# Fitting a nanobody to an acidic sheet on a bacterial acylphosphatase-like protein

A surface that mixes hydrocarbon with negative charge poses a chemical problem. Nonpolar side chains favor burial, but covering a carboxylate strips away its water, a cost that a hydrogen bond or an opposite charge must repay. The site on this bacterial acylphosphatase-like domain-containing protein was such a surface: β-strands carrying aliphatic and polar residues, bordered by loops rich in aspartate and glutamate.

The target sequence was: MHKCLIITFSVLSQDDFLRGFIQKNAAKFGLEGTAQFIEDGLVKIHACGAKDEVDNFLDLLHKSAAEKGLEDIEIEPFMKDRDFRGIFRVIGEE

The starting nanobody was: QVQLVESGGGLVQAGGSLRLSCAASGSTFRIEIMGWYRQAPGKQRELVAAIILGRRLKYADSVKGRFTLSRDNAKNTVYLQMNSLKPEDTAVYYCNVYIDGRYWGQGTQVTVSS

Predicted complex (target, then binder):
């Protein structure tokens, strides 16, 4: 079963370790999409993949929240209407 | 189209206080970030204070303890109470919101004299 989620949360710091953590784990779970880092500390992730792998990625974010400083994790399903080309990318605000 | 109406700037002596307000209108979508940035002459724009996802408050280190950001969700309005103002706080203050994109106010001048 295929699943697409928008995952939104706030962070205190947007360092390279957080960006790398998200990139590596989204790729490890075979997800495609983007993680957009907004300057003030908002992160918006569009993630698509197999249901279990999307759920595993979300579970990882929840388990890592205290250590990584993630707060207010929210999810919203979306209908995939763009081609992510099977890759997951970390992008800036624009 | 989102519109931002800023008010509260002006000239004040060091040690004084000002309260900025910014009302957002024209959107039915959730406002994910509301806050204030400032830009002094010859410097880059910098974050002053923001409320993220309606909950997390973030302040620049230089204003912590002196400035307080608050939000009236019913009016989509954010307030910046600025106390113990210093000449270094002199800048144009820009209201900012993020709603699937970033929107800026026109800016309000804050001038703190010695």
């Amino acid at each position: 079963m295929h699943k697409c989620l928008i995952i939104t949360f706030s962070v205190l710091s947007q360092d390279d370790f957080l960006r790398g953590f998200i990139q590596k784990n989204a790729a490890k779970f075979g997800l495609e999409g983007t993680a957009q880092f907004i300057e003030d500390g908002l992160v918006k992730i569009h993630a698509c993949g197999a249901k279990d792998e999307v759920d595993n990625f979300l579970d990882l974010l929840h388990k890592s929240a205290a250590e990584k400083g993630l707060e207010d994790i929210e999810i919203e399903p979306f209908m995939k209407d763009r081609d992510f080309r099977g890759i997951f990318r970390v992008i800036g605000e624009e | 189209q989102v519109q931002l109406v800023e008010s509260g700037g002006g000239l004040v002596q060091a040690g004084g206080s000002l309260r900025l307000s910014c009302a957002a209108s024209g959107s039915t979508f959730r406002i994910e970030i509301m806050g204030w940035y400032r830009q002094a002459p010859g410097k880059q724009r910098e974050l002053v204070a923001a409320i993220i996802l309606g909950r997390r408050l973030k302040y620049a280190d230089s204003v912590k303890g002196r400035f307080t950001l608050s939000r009236d969700n019913a009016k989509n309005t954010v307030y910046l109470q600025m106390n113990s103002l210093k000449p270094e706080d002199t800048a144009v203050y820009y209201c900012n919101v993020y709603i699937d994109g970033r929107y800026w106010g026109q800016g309000t001048q804050v001038t703190v004299s010695s």

Residues are numbered sequentially along each chain, without an antibody numbering scheme. All structures and changes in binding described here were predicted, not measured. Each mutant was made from, and compared with, the best design up to that point, called the parent.

## 1. Mutant I52M

With I52M, in CDR2, the modelled interface deteriorated. The binder's Ile52 had rested against Ser10, Asp40, Gly41 and Leu42 of the target, whereas the mutant could not be placed reliably. A long, flexible methionine may have suited this spot less well than a compact, branched isoleucine, which was retained.

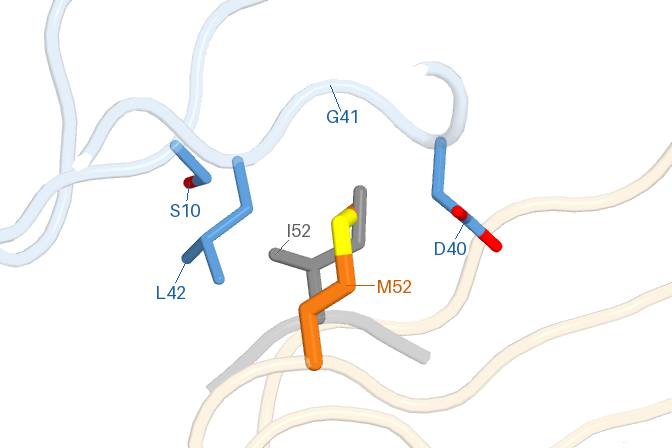
The I52M change beside target Ser10, Asp40, Gly41 and Leu42, with the old side chain gray, the new one orange and target residues blue. Dashes in these pictures mark polar contacts in a single prediction; the discussion ignores those that don't recur across predictions.

## 2. Mutant E32W + K58R

E32W + K58R was expected to be a stronger binder and became the parent. In CDR1, Glu32 had lain against target Leu42 and Lys44, forming a salt bridge with the lysine. Tryptophan gave up that bridge but touched both residues and added target Thr8.

In CDR2, Lys58 had hydrogen-bonded to the backbone of target Asp40. Arginine instead bonded to the Val11 backbone, touched Leu12 and paired with Glu71. The binder's Arg56 also gained a salt bridge to target Asp72, although some nearby packing was lost. Either change could have produced the gain.

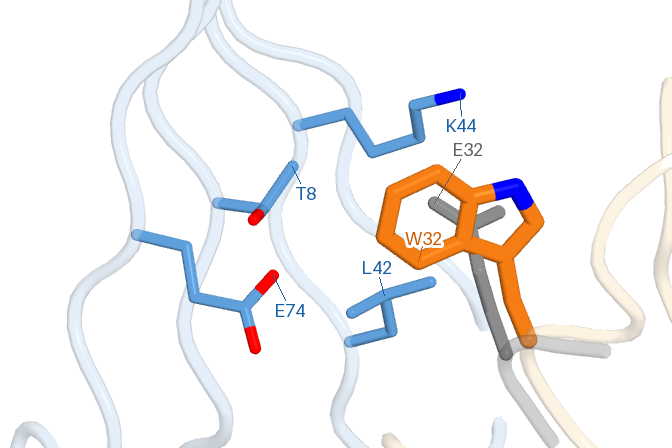
The E32W change with target Thr8, Leu42, Lys44 and Glu74.

## 3. Mutant Y98W

The modelled interface improved with Y98W, in CDR3, and the change was carried forward. In the parent, Tyr98 had touched only target Ile38. The larger indole spread across Gln36, Ile38, Leu42, Lys44 and Glu93, while the binder's framework residue Leu47 came against target Asp40. Broader coverage of the strands' nonpolar surface was the likely benefit.

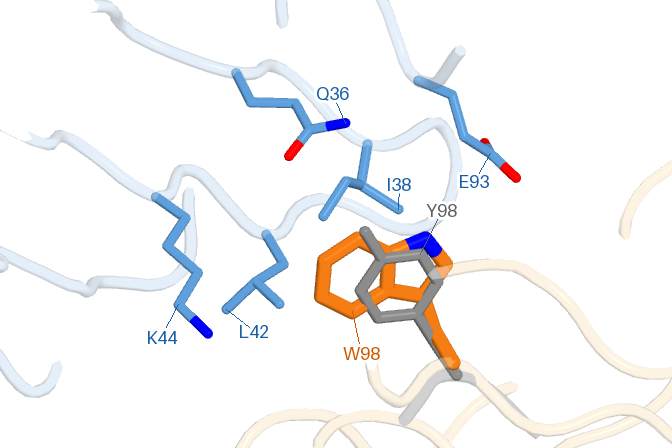
The Y98W change with target Gln36, Ile38, Leu42, Lys44 and Glu93.

## 4. Mutant I33L + I52L

I33L + I52L was expected to be a much weaker binder and was discarded. Ile33, in CDR1, had contacted target Ile38, Asp40 and Leu42, and Ile52 had covered Asp40, Gly41 and Leu42. No dependable arrangement emerged with the leucines. Leucine matches isoleucine in size but branches farther out, so shape probably mattered at one or both positions.

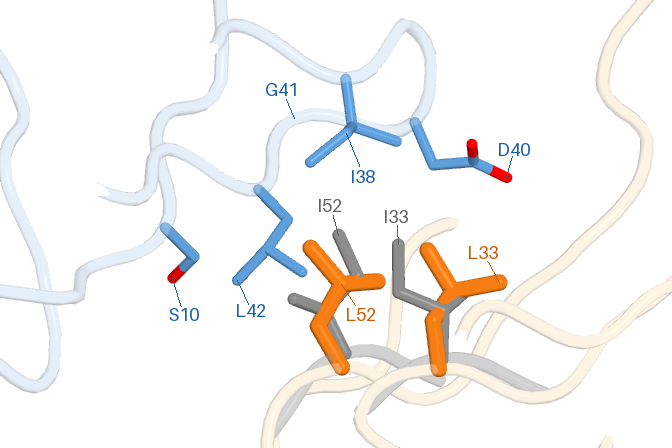
The I33L and I52L changes with target Ile38, Asp40, Gly41 and Leu42.

## 5. Mutant I33T + I52P

The modelled interface deteriorated sharply with I33T + I52P. Both isoleucines had leaned on target Asp40 and Leu42, and without them the binding orientation was uncertain. Threonine offered less hydrocarbon, and proline could have distorted the CDR2 backbone, but their effects could not be separated.

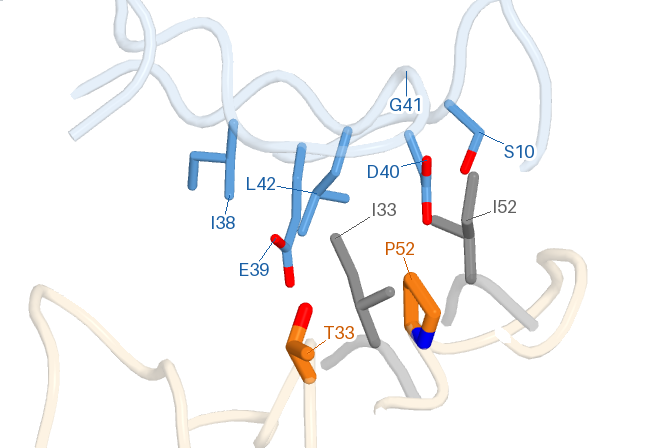
The I33T and I52P changes with target Ile38, Asp40, Gly41 and Leu42.

## 6. Mutant R58K

Restoring the original lysine with R58K gave what was expected to be a far weaker binder. Arg58's links to target Val11, Leu12 and Glu71 disappeared, and lysine returned to the Asp40 backbone. The binder's Arg56 shifted toward target Ser10 and Val11, losing its salt bridge with Asp72.

Positive charge alone was evidently insufficient. This reversal suggested that arginine had contributed to the gain in mutant 2, while leaving the contribution of Trp32 unknown. Arg58 stayed.

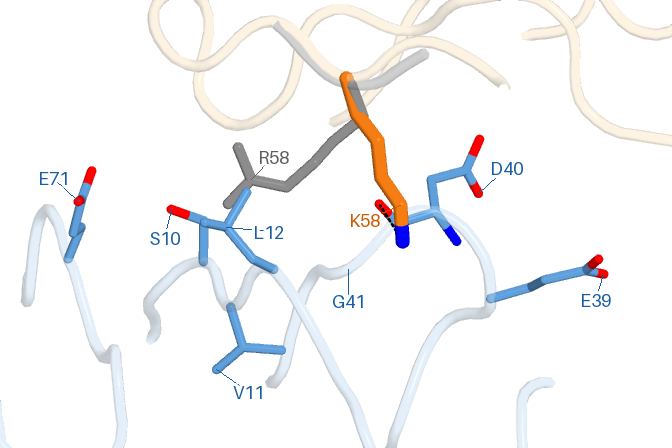
The R58K change with target Val11, Leu12, Asp40 and Glu71.

## 7. Mutant W98F

W98F made the modelled interface deteriorate, so tryptophan was kept. Phenylalanine still reached target Ile38 and Glu93 but no longer met Gln36, Leu42 or Lys44, and the binder's Leu47 lost touch with target Asp40. Since tyrosine had also done less well, the breadth of the indole seemed to count for more than aromatic character alone.

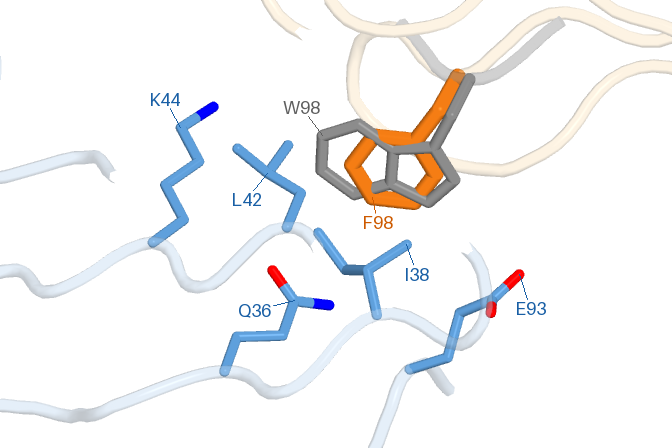
The W98F change with target Gln36, Ile38, Leu42, Lys44 and Glu93.

## 8. Mutant R102Y

A much weaker binder was expected from R102Y, in CDR3. Arg102 had formed salt bridges with both Asp40 and Glu93 of the target, and the mutant found no well-defined position. Tyrosine can donate a hydrogen bond, but it presumably could not replace a positive charge shared between carboxylates.

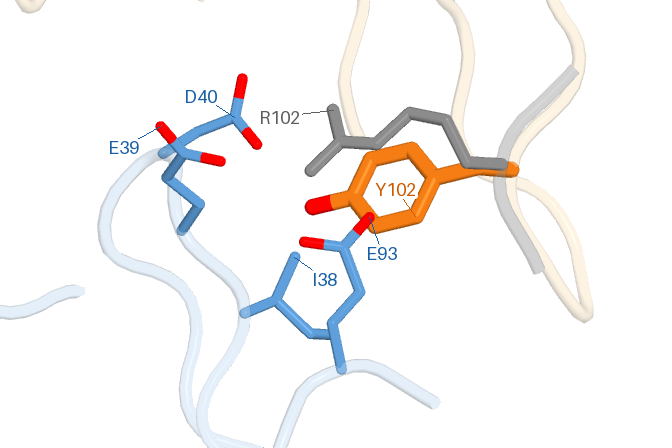
The R102Y change, laid onto the parent's pose, with target Asp40 and Glu93.

## 9. Mutant R30I

With R30I, in CDR1, the modelled interface deteriorated markedly. Arg30 had formed a salt bridge with target Glu74, whereas isoleucine made no lasting contact, and the binder's Leu53 also parted from target Ser10. The shorter, neutral side chain apparently had neither the reach nor the charge to engage the glutamate.

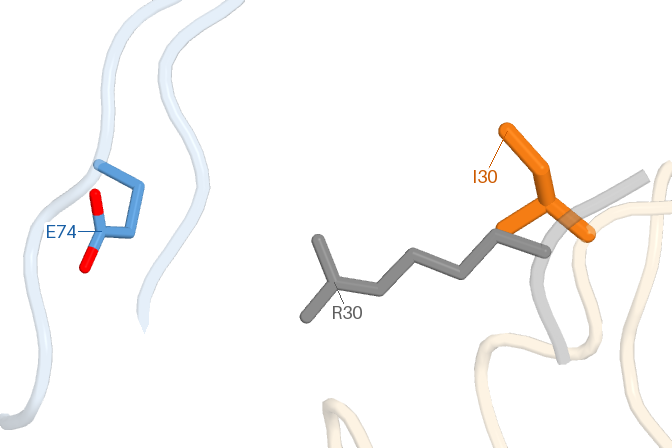
The R30I change with target Glu74.

## 10. Mutant R102S

R102S was expected to be a far weaker binder. Serine removed the charge that had paired with target Asp40 and Glu93, and the complex could not be modelled with confidence. A small hydroxyl side chain had now fared as poorly as a large one, pointing to the lost charge as the common cause.

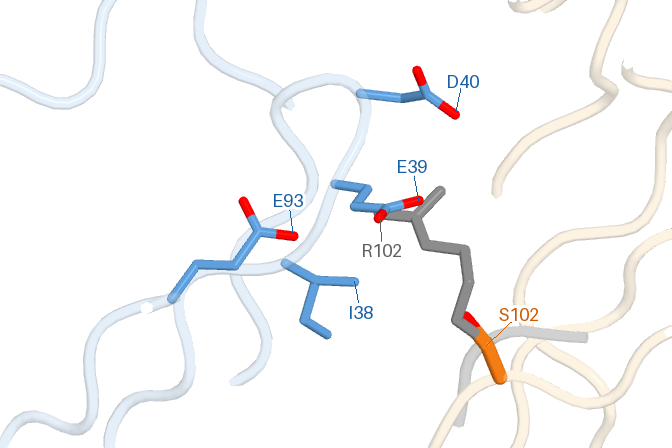
The R102S change with target Asp40 and Glu93.

## 11. Mutant R55G

The modelled interface deteriorated greatly with R55G, in CDR2. Arg55 had lain against target Asp72 and formed a salt bridge with it; the mutant's placement was unresolved. Glycine removes the entire side chain and also frees the backbone, so the loss could not be assigned simply to the missing charge.

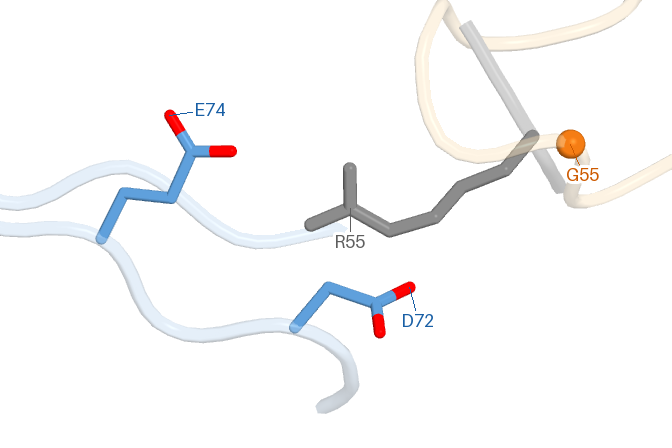
The R55G change, laid onto the parent's pose, with target Asp72 and Glu74.

## 12. Mutant R56I + R102I

R56I + R102I was expected to bind much more weakly than the parent. Arg56, in CDR2, had touched target Ser10 and paired with Glu71 and Asp72, while Arg102 had paired with Asp40 and Glu93. Putting hydrocarbon opposite both acidic patches left no credible binding arrangement. Because replacing Arg102 alone had already been costly, the importance of Arg56 remained unsettled.

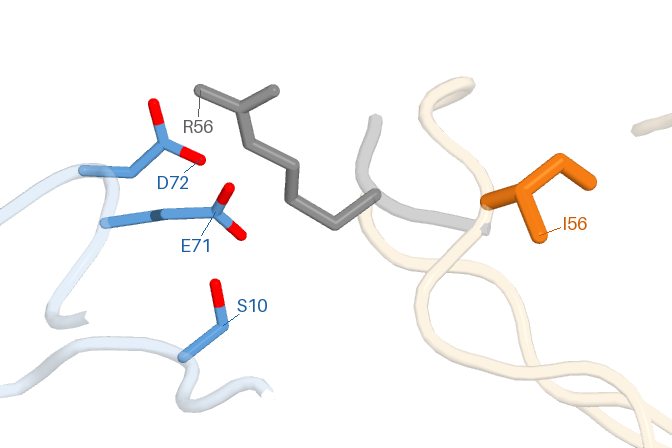
The R56I change, laid onto the parent's pose, with target Ser10, Glu71 and Asp72.

## 13. Mutant L53Y + R58L

For L53Y + R58L, both in CDR2, the modelled interface deteriorated severely. Leu53 had nestled against target Phe9, Ser10 and Leu42, and Arg58 had engaged Glu71 and the Val11 backbone. The mutant could not be positioned with any certainty. The rigid tyrosine ring may have crowded the strands, or leucine's lack of polar groups may have been responsible.

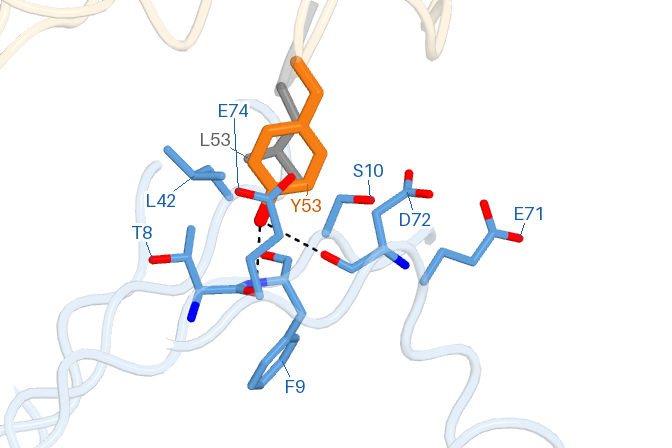
The L53Y change with target Thr8, Phe9, Ser10 and Leu42.

## 14. Mutant I52Y

I52Y yielded a mutant expected to be a much weaker binder. Isoleucine had fitted against target Asp40, Gly41 and Leu42, but no reliable fit was found with tyrosine. A residue facing glycine lies close to the target backbone, which may have left too little room for a ring.

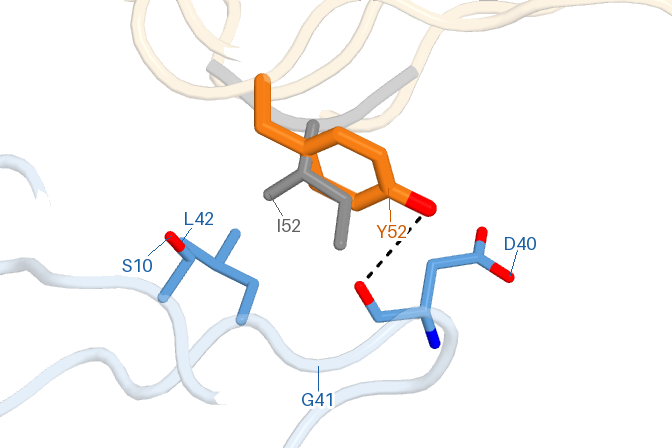
The I52Y change with target Ser10, Asp40, Gly41 and Leu42.

## 15. Mutant I33K + R55Y

The modelled interface deteriorated steeply with I33K + R55Y, and the mutant's orientation was indeterminate. Although Ile33 had bordered target Asp40, it had also touched Ile38 and Leu42, poor neighbors for a charged lysine. Tyrosine meanwhile removed Arg55's pairing with target Asp72. Neither change could be singled out.

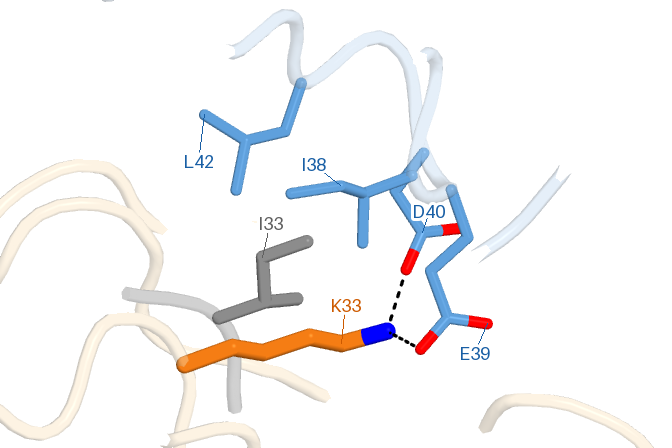
The I33K change with target Ile38, Asp40 and Leu42.

## 16. Mutant L53M

L53M was expected to be a stronger binder and replaced the parent. Leu53 had contacted target Phe9, Ser10 and Leu42. Methionine gave up Ser10, kept Phe9 and Leu42, and extended to Thr8, Asp72 and Glu74. Its unbranched chain probably followed the sheet more closely, a benefit it had not brought at neighboring position 52.

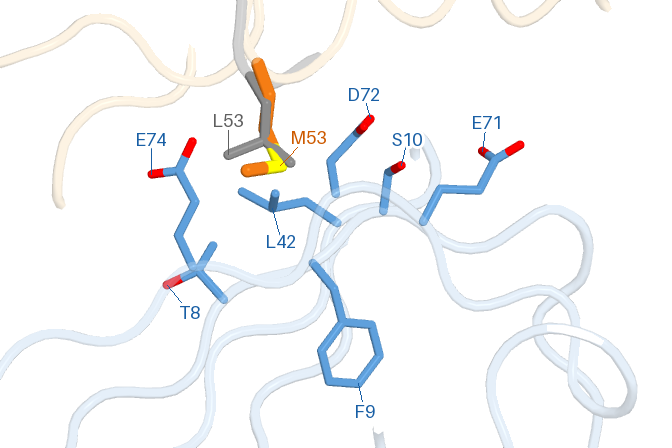
The L53M change with target Thr8, Phe9, Leu42, Asp72 and Glu74.

## 17. Mutant R55E

R55E left the modelled interface about as good as before and was not adopted. Arginine's salt bridge with target Asp72 vanished, and glutamate only grazed that residue. The bridge was therefore dispensable in this parent, perhaps because it was exposed to water. The earlier loss with glycine may have reflected backbone flexibility, although that mutant also lacked Met53.

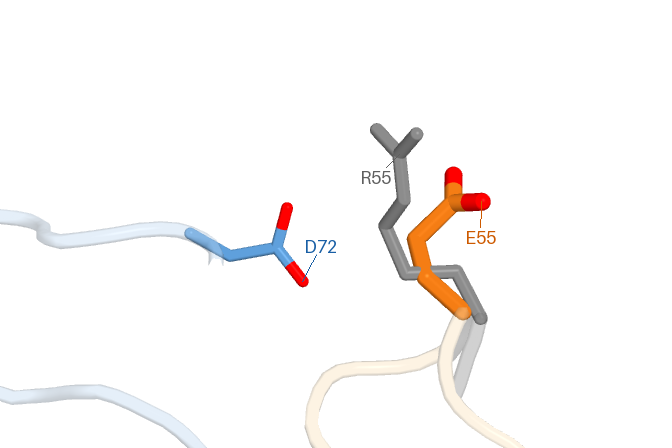
The R55E change with target Asp72.

## 18. Mutant I33A + R58N

I33A + R58N was expected to bind about as well as the parent, which was retained. Alanine kept Ile33's contact with target Asp40 but lost Ile38 and Leu42. Asparagine exchanged Arg58's bonds to target Val11 and Glu71 for contact with Leu12 and a hydrogen bond to the Asp40 backbone. The binder's Arg56 moved toward target Ser10 and Leu12, losing its bridge to Asp72.

Lysine at position 58 had produced a similar rearrangement with a large penalty, so the contacts did not explain this tolerance. The accompanying alanine or the presence of Met53 may have mattered.

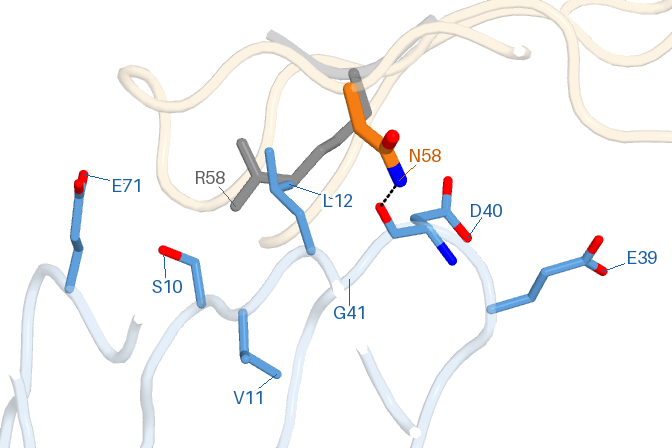
The R58N change with target Val11, Leu12, Asp40 and Glu71.

## 19. Mutant I52S

With I52S, the modelled interface deteriorated substantially. Small, polar serine presumably could not fill the space that isoleucine had occupied against target Asp40, Gly41 and Leu42, and no convincing complex emerged. Smaller, longer and bulkier replacements had all fared worse, suggesting a need for a close match in shape.

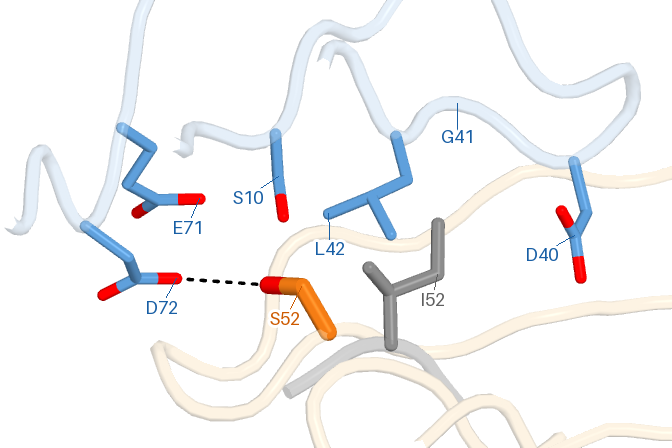
The I52S change with target Ser10, Asp40, Gly41 and Leu42.

## The resulting design

The best design was mutant 16, carrying E32W + L53M + K58R + Y98W. Its interface was modelled with confidence, and it was expected to be a much stronger binder than the starting nanobody.

Its sequence was: QVQLVESGGGLVQAGGSLRLSCAASGSTFRIWIMGWYRQAPGKQRELVAAIIMGRRLRYADSVKGRFTLSRDNAKNTVYLQMNSLKPEDTAVYYCNVWIDGRYWGQGTQVTVSS

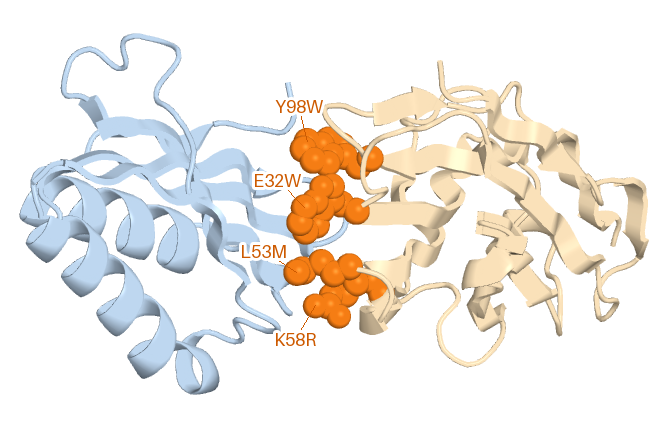
The whole final complex, with the target pale blue, the binder pale orange and side chains that differ from the start shown as orange spheres.

## What this target wants from a binder

The predictions favored a nonpolar center ringed by positive charge. Around target Leu42, they called for a compact isoleucine at binder position 52, a flexible methionine at 53 and a broad tryptophan at 98. Trp32 and Ile33 completed this cluster, although neither was tested alone, and alanine at 33 was tolerated alongside Asn58. The framework residue Tyr37 added hydrogen bonds to target Glu39 and Asp40.

At the rim, the predictions most clearly favored binder Arg102 opposite target Asp40 and Glu93, and binder Arg30 opposite target Glu74. Arginine was preferred to lysine at 58, though it was not indispensable. Binder Arg56 paired with target Glu71 and Asp72 but was never changed on its own, and position 55 accepted even a reversed charge.

The changes to avoid, on these predictions, were replacing Ile52, shrinking the ring at 98, removing the charge at 30 or 102, and placing glycine at 55 or lysine at 58.